# Antibody Fv designs against an actinomycete DHHA1 domain-containing protein

Target sequence: GRPAAVALAGISSDTGKPVIFVAVNGPAQDSGIKAGDLVRSASVILGGGGGGKPDFAQGGGQDARKIGEALRAVEQQVRSQQVSEA

Starting Fv, with each chain numbered sequentially: VH: QVQLVQSGAEVKKPGSSVKVSCKASGGTLSSYIISWVRQAPGQGLEWMGGILFGFDKTNYAQKFQGRVTITADESTSTAYMELSSLRSEDTAVYYCARTNGPRGGVGILGKLALAIWGQGTTVTVSS VL: QSALTQPASVSASPGQSITISCTGTSSDVGNLFFVSWYQQHPGKAPKLLIFDVSKRPSGVSHRFSGSKSGNTASLTISGLQAEDEADYYCSSILTPLNLVFGTGTKVTVL

This is the structural model for those sequences.
């Protein structure tokens, strides 16, 4: 199918701290999009770190107020790497 | 609303395999998470594994690792669970269940609960 | 695998309130992330009652409420009614593809 990614974020009810997970499908990986890269970028925004495999990764940070910004950054990074030829 | 319709009851011999289907009607499974949960007679719910539909990304509970395979067919909106090397203790009702998110993109993890359940498939393993 | 412990049974008379606990028991699942609760009547598939610790899906009675303190989540059923007699399960969502159920609690309405 087409390149696709899913990003999920939330607040741990135990710690109050943000967590983020990213998955990317095969076509997205073939175009150079890696879940680990997206999570590392998002986790920096959250004030932490993360990583994982090219198809699935997780991370987190300290500042749950930044979840929206982190998710938008993932979406923007995926979209910029998937910009279709005009 | 989406409904999950599972394949019919099965009677199996020890050592064989079973493959249960879970088909969505009235909607799609693409980019949703499908879990398989079983319940032995008189026992509780036991998560077996799940798949991010359309991404072919799976994970399995440690107890079932090596015996369970969860797959998806996007063209028919159907998920499958195959359990091999069946034993009598595998006699149970097997459920598929779908989350209400993420819907093809960005989502909030705390909203990922099993909101939509199939009717269940009884698998009986006897000699 | 499952490490979420619930009482085996709880009973009360109609109109009373009950609380069902759900406690993690190991470091791998001891921290309760994103707790959900399910109701199951005999012979039926489970039904989602509570997600994200305390949130009710549309159509679920306000008599059901959820909370969490430390490593223990709680489901409270107020104004107990005969139809509340069922099995109740907690679950914790550890990652999008990793979830664990509690041991289950049978609620009996006296």
């Amino acid at each position: 199918g087409r390149p696709a990614a899913v990003a999920l974020a939330g607040i741990s009810s135990d710690t109050g701290k943000p967590v983020i997970f990213v998955a990317v499908n095969g076509p997205a990986q073939d175009s150079g999009i890696k879940a680990g890269d997206l999570v590392r970028s998002a986790s920096v925004i959250l004030g932490g770190g993360g990583g994982g495999k090219p198809d699935f990764a997780q991370g987190g940070g300290q500042d749950a107020r930044k979840i929206g910004e982190a998710l938008r950054a993932v979406e923007q990074q995926v979209r910029s790497q998937q910009v279709s030829e005009a | 609303q989406v409904q999950l319709v599972q394949s019919g009851a099965e009677v199996k011999k020890p050592g064989s395999s079973v493959k249960v289907s879970c088909k969505a009607s009235g909607g799609t499974l693409s980019s949703y998470i499908i879990s398989w949960v079983r319940q032995a007679p008189g026992q509780g719910l036991e998560w077996m594994g799940g798949i991010l539909f359309g991404f072919d990304k799976t994970n399995y509970a440690q107890k079932f690792q090596g015996r369970v395979t969860i797959t998806a067919d996007e063209s028919t909106s159907t998920a499958y669970m195959e359990l091999s090397s069946l034993r009598s203790e595998d006699t149970a009702v097997y459920y598929c269940a779908r989350t209400n998110g993420p819907r093809g993109g960005v989502g909030i993890l705390g909203k990922l609960a099993l909101a939509i359940w199939g009717q269940g498939t009884t698998v009986t393993v006897s000699s | 695998q499952s490490a979420l412990t619930q009482p085996a049974s709880v009973s009360a008379s109609p109109g009373q309130s009950i609380t069902i606990s759900c406690t993690g028991t190991s470091s791998d699942v001891g921290n309760l992330f994103f707790v959900s609760w399910y109701q199951q009547h005999p012979g039926k598939a489970p039904k989602l009652l509570i997600f994200d610790v305390s949130k009710r899906p549309s159509g679920v009675s306000h008599r059901f409420s959820g909370s969490k303190s430390g490593n223990t989540a709680s489901l409270t059923i107020s104004g107990l009614q005969a139809e509340d007699e069922a099995d109740y399960y907690c679950s914790s969502i550890l990652t999008p593809l990793n979830l664990v159920f509690g041991t289950g609690t049978k609620v009996t309405v006296l």

All structures are computed, and every change in binding reflects how a prediction rates the modelled interface, not a measurement.

## Design 1

The replacements are heavy-chain G107R/I108Y and light-chain P96K. In CDR-H3, G107 forms backbone hydrogen bonds with target strand residues A7 and A9, while I108 grazes target A9 and L71. In CDR-L3, P96 rests on target L8, F21 and F56.

The modelled interaction gets weaker. The pose shifts, and R107 pairs with target A5 and A7 instead. Y108 hydrogen-bonds to target L71 and E75, but K96 keeps only target F21, and heavy-chain P102 loses target V6 and L8. Altered strand pairing and lost hydrophobic contact may outweigh the new bonds.

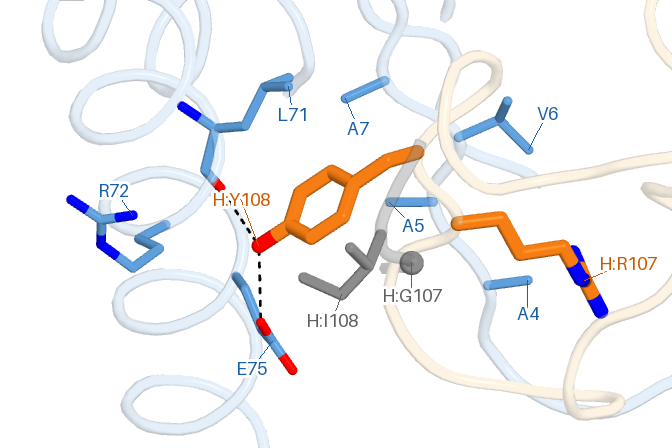
Heavy-chain G107R/I108Y near target A5, A7, L71 and E75, with old side chains gray, new ones orange and target residues blue. Only one of the repeated predictions is pictured each time, with dashes for its possible hydrogen bonds; a bond that most other predictions lack is treated as absent in the text.

## Design 2

Light-chain N31D changes a CDR-L1 residue with no stable target contact.

Predicted affinity falls. D31 finds no partner either, so contacts do not explain the result. One possibility is repulsion from target D14, as this CDR lies against the target loop carrying it.

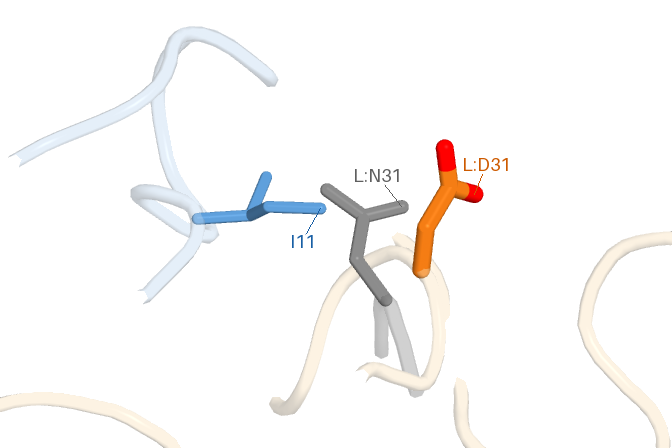
Light-chain N31D with target I11.

## Design 3

Heavy-chain L52A/L109I is combined with light-chain P96R. L52, in CDR-H2, brushes target A23. L109 pairs its backbone with target A9 and lies against target F21, and P96 covers target L8, F21 and F56.

This design ranks far lower, and its placement on the target is unreliable. Burying a charge at light-chain 96 could be costly, consistent with the design containing P96K, but neither design isolates that position.

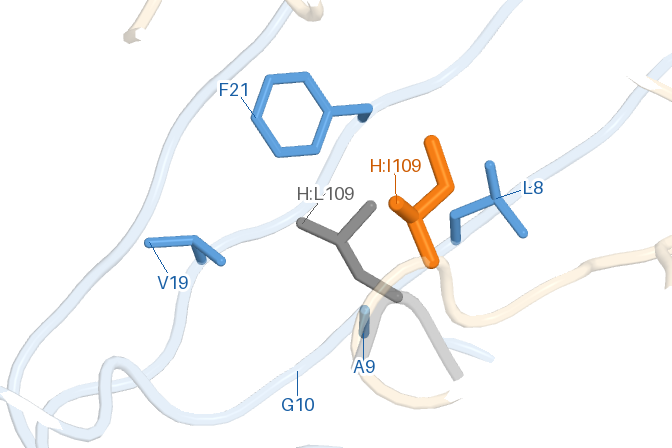
Heavy-chain L109I overlaid near target L8, A9, G10, V19 and F21.

## Design 4

The heavy chain receives F55L/V106A/L112Y. F55, in CDR-H2, spreads across target A4–V6 and A23–N25. In CDR-H3, V106 touches target L71 and L112 touches target L8.

The set is predicted to impair binding severely. No dependable binding arrangement emerges. Shrinking F55 and V106 may remove hydrophobic coverage, while tyrosine may crowd target L8, though their effects cannot be separated.

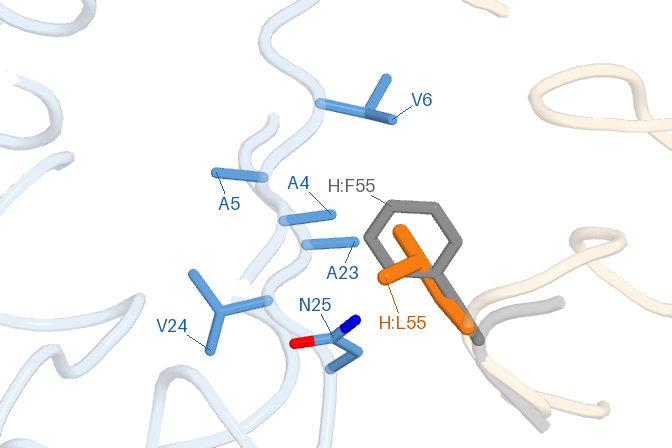
Heavy-chain F55L overlaid near target A4–V6 and A23–N25.

## Design 5

Light-chain L94Y alters a CDR-L3 residue that only skims target F21.

Predicted affinity is essentially unchanged. Y94 makes no lasting target contact, suggesting that the larger ring has little to gain here. The starting Fv remains the best design so far.

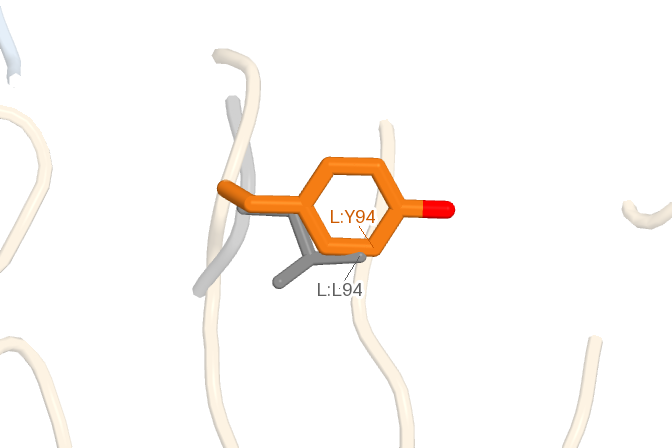
Light-chain L94Y, with no target residue close enough to be drawn.

## Design 6

Heavy-chain V106F is paired with light-chain F33L. V106 sits against target helix residue L71, and F33, in CDR-L1, against target S12.

The design ranks about level with the starting Fv. F106 reaches target A7, V74 and E75 instead, while L33 touches target S12 and S13. Both sites may accept hydrophobic side chains of different sizes, unless a gain and a loss cancel.

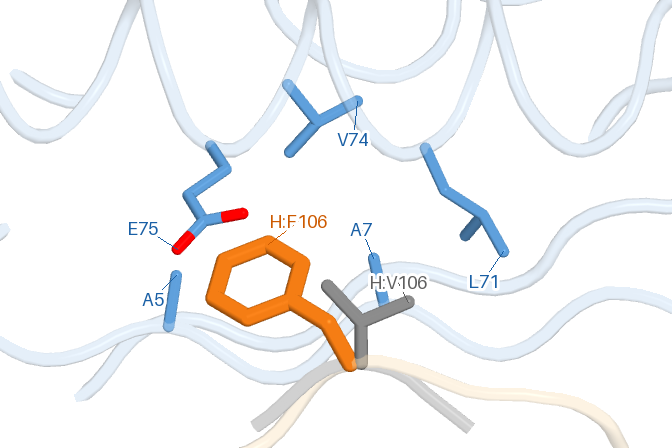
Heavy-chain V106F with target A5, A7, L71, V74 and E75.

## Design 7

Heavy-chain G54R/G105K accompanies light-chain L32G. G54 lightly contacts target N25, G105 skirts target A5–A7, and the L32 backbone hydrogen-bonds to target S13.

The modelled interaction holds roughly steady. R54 stays marginal, K105 pairs its backbone with target A7, and G32 bonds to target D14. These bonds use the binder's main chain, which may explain why such different side chains are tolerated.

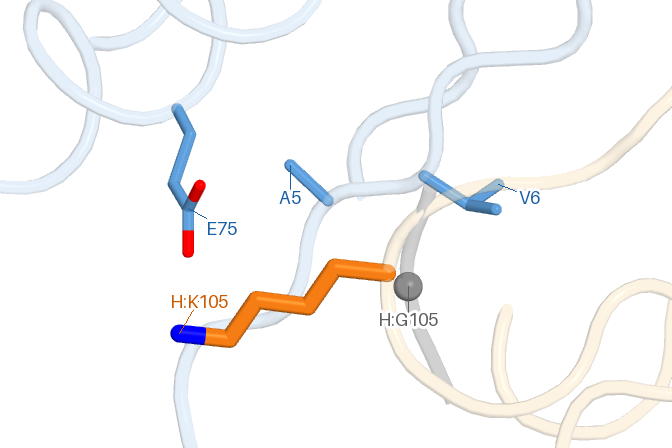
Heavy-chain G105K with target A5, V6 and E75.

## Design 8

The light chain takes G30R/N31R/I93L. G30 and N31 lie in CDR-L1 and I93 in CDR-L3, all without persistent target contacts.

Together they are predicted to strengthen binding, and this becomes the best design so far. R31 forms a salt bridge with target D14, and heavy-chain L109 gains contact with target L8. R30 and L93 stay unengaged. Charge complementarity would fit both this result and N31D, although R31 is not tested alone.

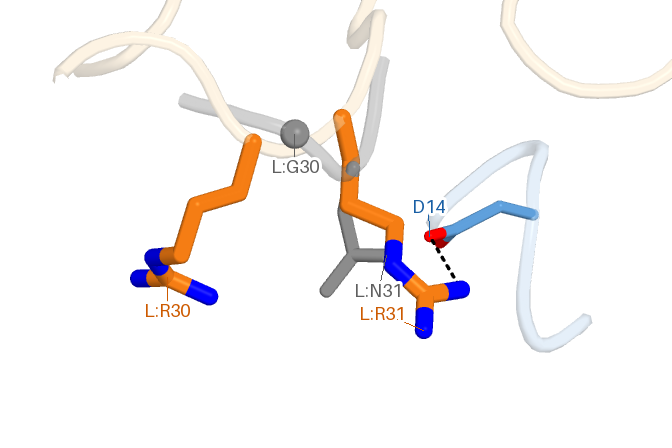
Light-chain G30R/N31R with target D14.

## Design 9

Heavy-chain G54R/G107P and light-chain T95L are added to design 8. G54 is at the fringe of target N25, G107 pairs with target A7 and A9, and T95 leans on target F21.

Predicted affinity falls sharply, and the model cannot place the Fv with confidence. Proline lacks a backbone NH and restricts the chain's shape, so G107P plausibly disrupts strand pairing. G54R appeared in design 7 without a net penalty, but T95L may also contribute.

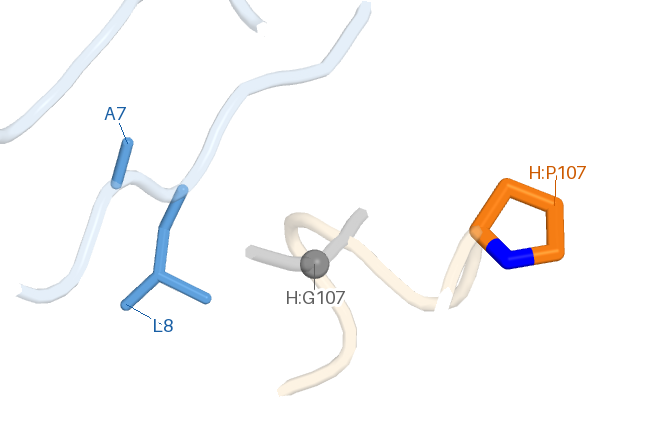
Heavy-chain G107P overlaid near target A7 and L8.

## Design 10

Heavy-chain S31Y/I108R is made in design 8. S31, in CDR-H1, just reaches target V6, and I108 loosely contacts target A9, I67 and L71.

The modelled interaction gets stronger, so both replacements are carried forward. Y31 lies over target A4 and V6, and R108 settles against target helix residue I67. An aromatic ring and arginine's long aliphatic stem probably cover these nonpolar surfaces more fully, though each one's share is unknown.

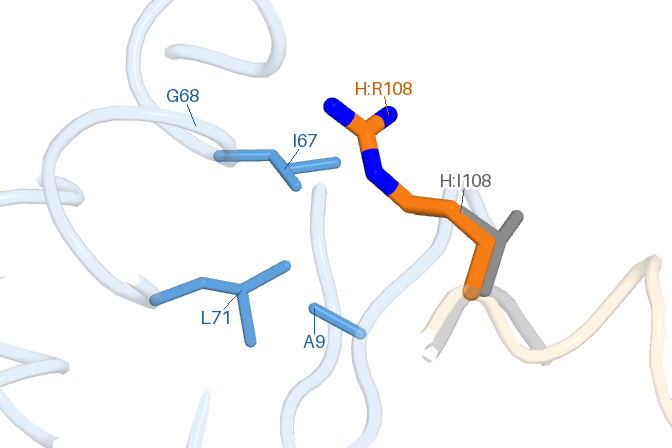
Heavy-chain I108R with target A9, I67, G68 and L71.

## Design 11

Heavy-chain K57R changes a CDR-H2 lysine that, in design 10, forms a salt bridge with target D55 and rests on target F56.

The ranking hardly moves, and lysine stays. R57 keeps both interactions, so either long, positive side chain appears to serve.

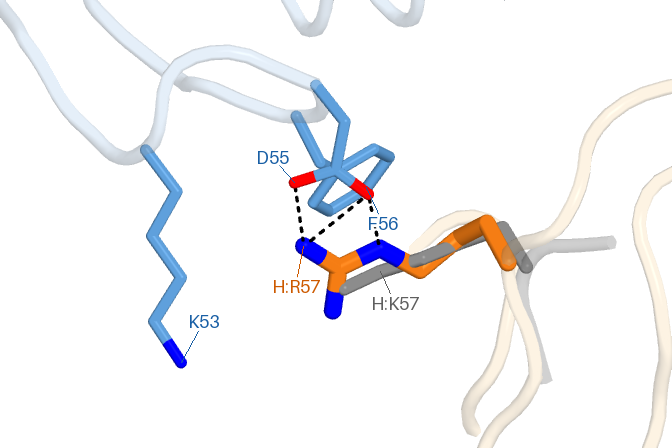
Heavy-chain K57R with target K53, D55 and F56.

## Design 12

Light-chain F34Y adds a hydroxyl to a CDR-L1 ring that touches target G10 in design 10.

This replacement is predicted to improve binding and joins the best design so far. Y34 contacts target G10 and I11 and hydrogen-bonds to the I11 backbone. Nearby, light-chain D28 bonds to target S13, and light-chain R31 meets target S13 and T15. Some heavy-chain contacts disappear, including K57's salt bridge to target D55. Tyrosine likely helps by keeping the aromatic contact while satisfying an exposed backbone group.

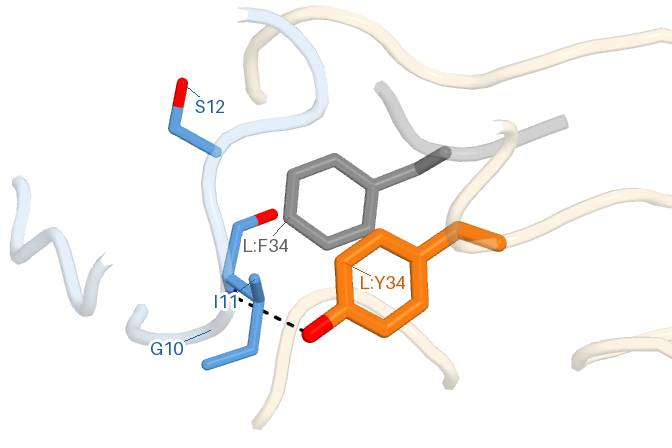
Light-chain F34Y with target G10, I11 and S12.

## Design 13

Heavy-chain R108S shortens the side chain that lies against target I67 in design 12.

The change is predicted to weaken binding, so arginine is kept. S108 only grazes target L8 and A9. Light-chain D28 and R31 also lose their hold on the target's S13–T15 loop, despite some contacts gained elsewhere. Serine is probably too short to reach the helix.

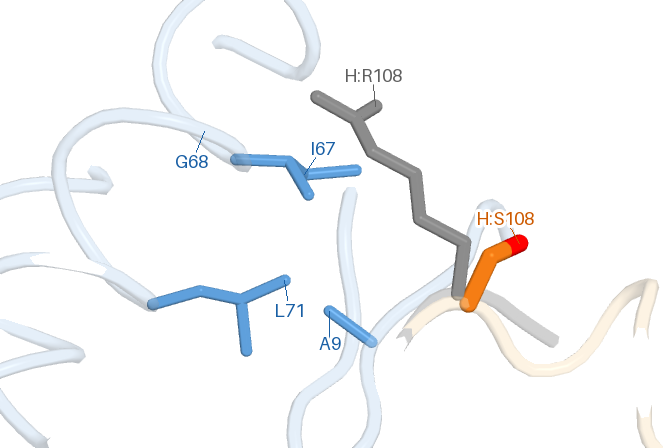
Heavy-chain R108S with target A9, I67, G68 and L71.

## Design 14

Heavy-chain K57R is now made in design 12, where the lysine touches target F56 without a salt bridge.

Predicted binding stays about the same. R57 retains the F56 contact, while light-chain D28 loses its bond to target S13. Arginine seems to offer no advantage in either background and is not adopted.

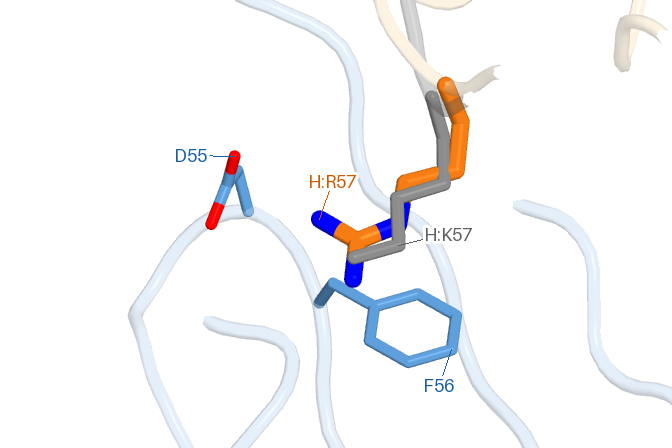
Heavy-chain K57R with target D55 and F56.

## Design 15

Heavy-chain L52F enlarges a residue with only glancing contact to target V6 and A23 in design 12.

The design ranks much the same, and leucine is retained. F52 fits against target V6, L8 and A23, and heavy-chain L109 regains target F21. The added contacts bring no clear predicted benefit, for reasons the structure leaves unclear.

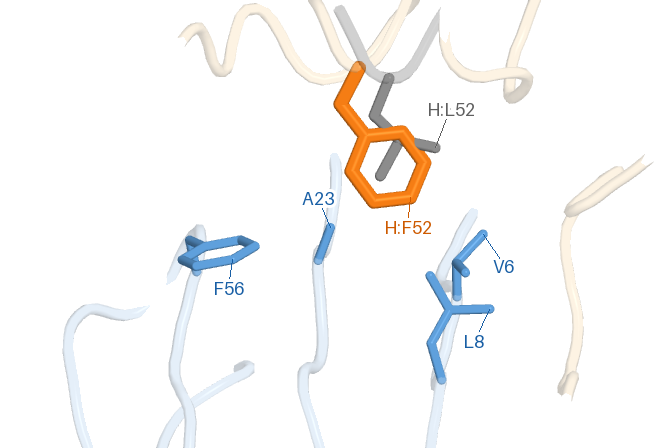
Heavy-chain L52F with target V6, L8, A23 and F56.

## Overall best design

Design 12 is the overall best, ranking far above the starting Fv with a confidently predicted interface. It carries heavy-chain S31Y/I108R and light-chain G30R/N31R/F34Y/I93L.

Final sequence: VH: QVQLVQSGAEVKKPGSSVKVSCKASGGTLSYYIISWVRQAPGQGLEWMGGILFGFDKTNYAQKFQGRVTITADESTSTAYMELSSLRSEDTAVYYCARTNGPRGGVGRLGKLALAIWGQGTTVTVSS VL: QSALTQPASVSASPGQSITISCTGTSSDVRRLFYVSWYQQHPGKAPKLLIFDVSKRPSGVSHRFSGSKSGNTASLTISGLQAEDEADYYCSSLLTPLNLVFGTGTKVTVL

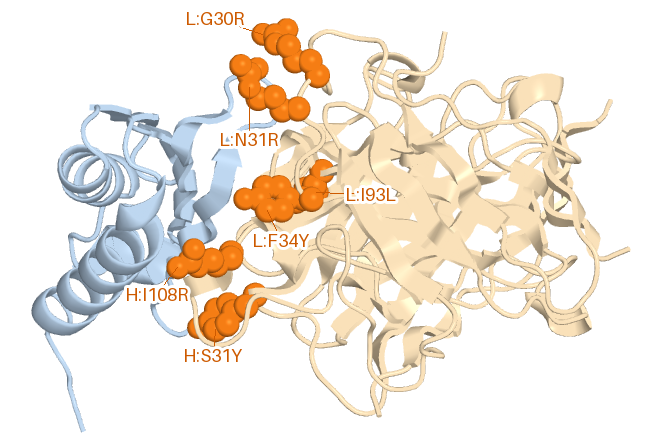
The final complex, with the target pale blue, the binder pale orange and side chains that differ from the start as orange spheres.

## What this target wants from a binder

The predictions favor a CDR-H3 backbone that pairs with target A7 and A9 through heavy-chain G105, G107 and L109. Around it, they favor nonpolar coverage of the target's sheet: heavy-chain Y31 and F55 near target A4 and V6, heavy-chain P102 and L112 on target L8, and light-chain T95 and P96 on target F21. Toward the target helix, a hydrophobic residue suits heavy-chain 106, and arginine is preferred over serine at heavy-chain 108. Lysine or arginine at heavy-chain 57 serves beside target F56.

In CDR-L1, the predictions favor tyrosine at light-chain 34, bonded to the target I11 backbone. Arginine at light-chain 31 is also plausible beside the target's S13–G16 loop, though its final contacts do not include the D14 salt bridge.

The predictions disfavor aspartate at light-chain 31. They also suggest avoiding proline or arginine at heavy-chain 107, a positive charge at light-chain 96 and a smaller residue at heavy-chain 55, although these were tried only alongside other replacements.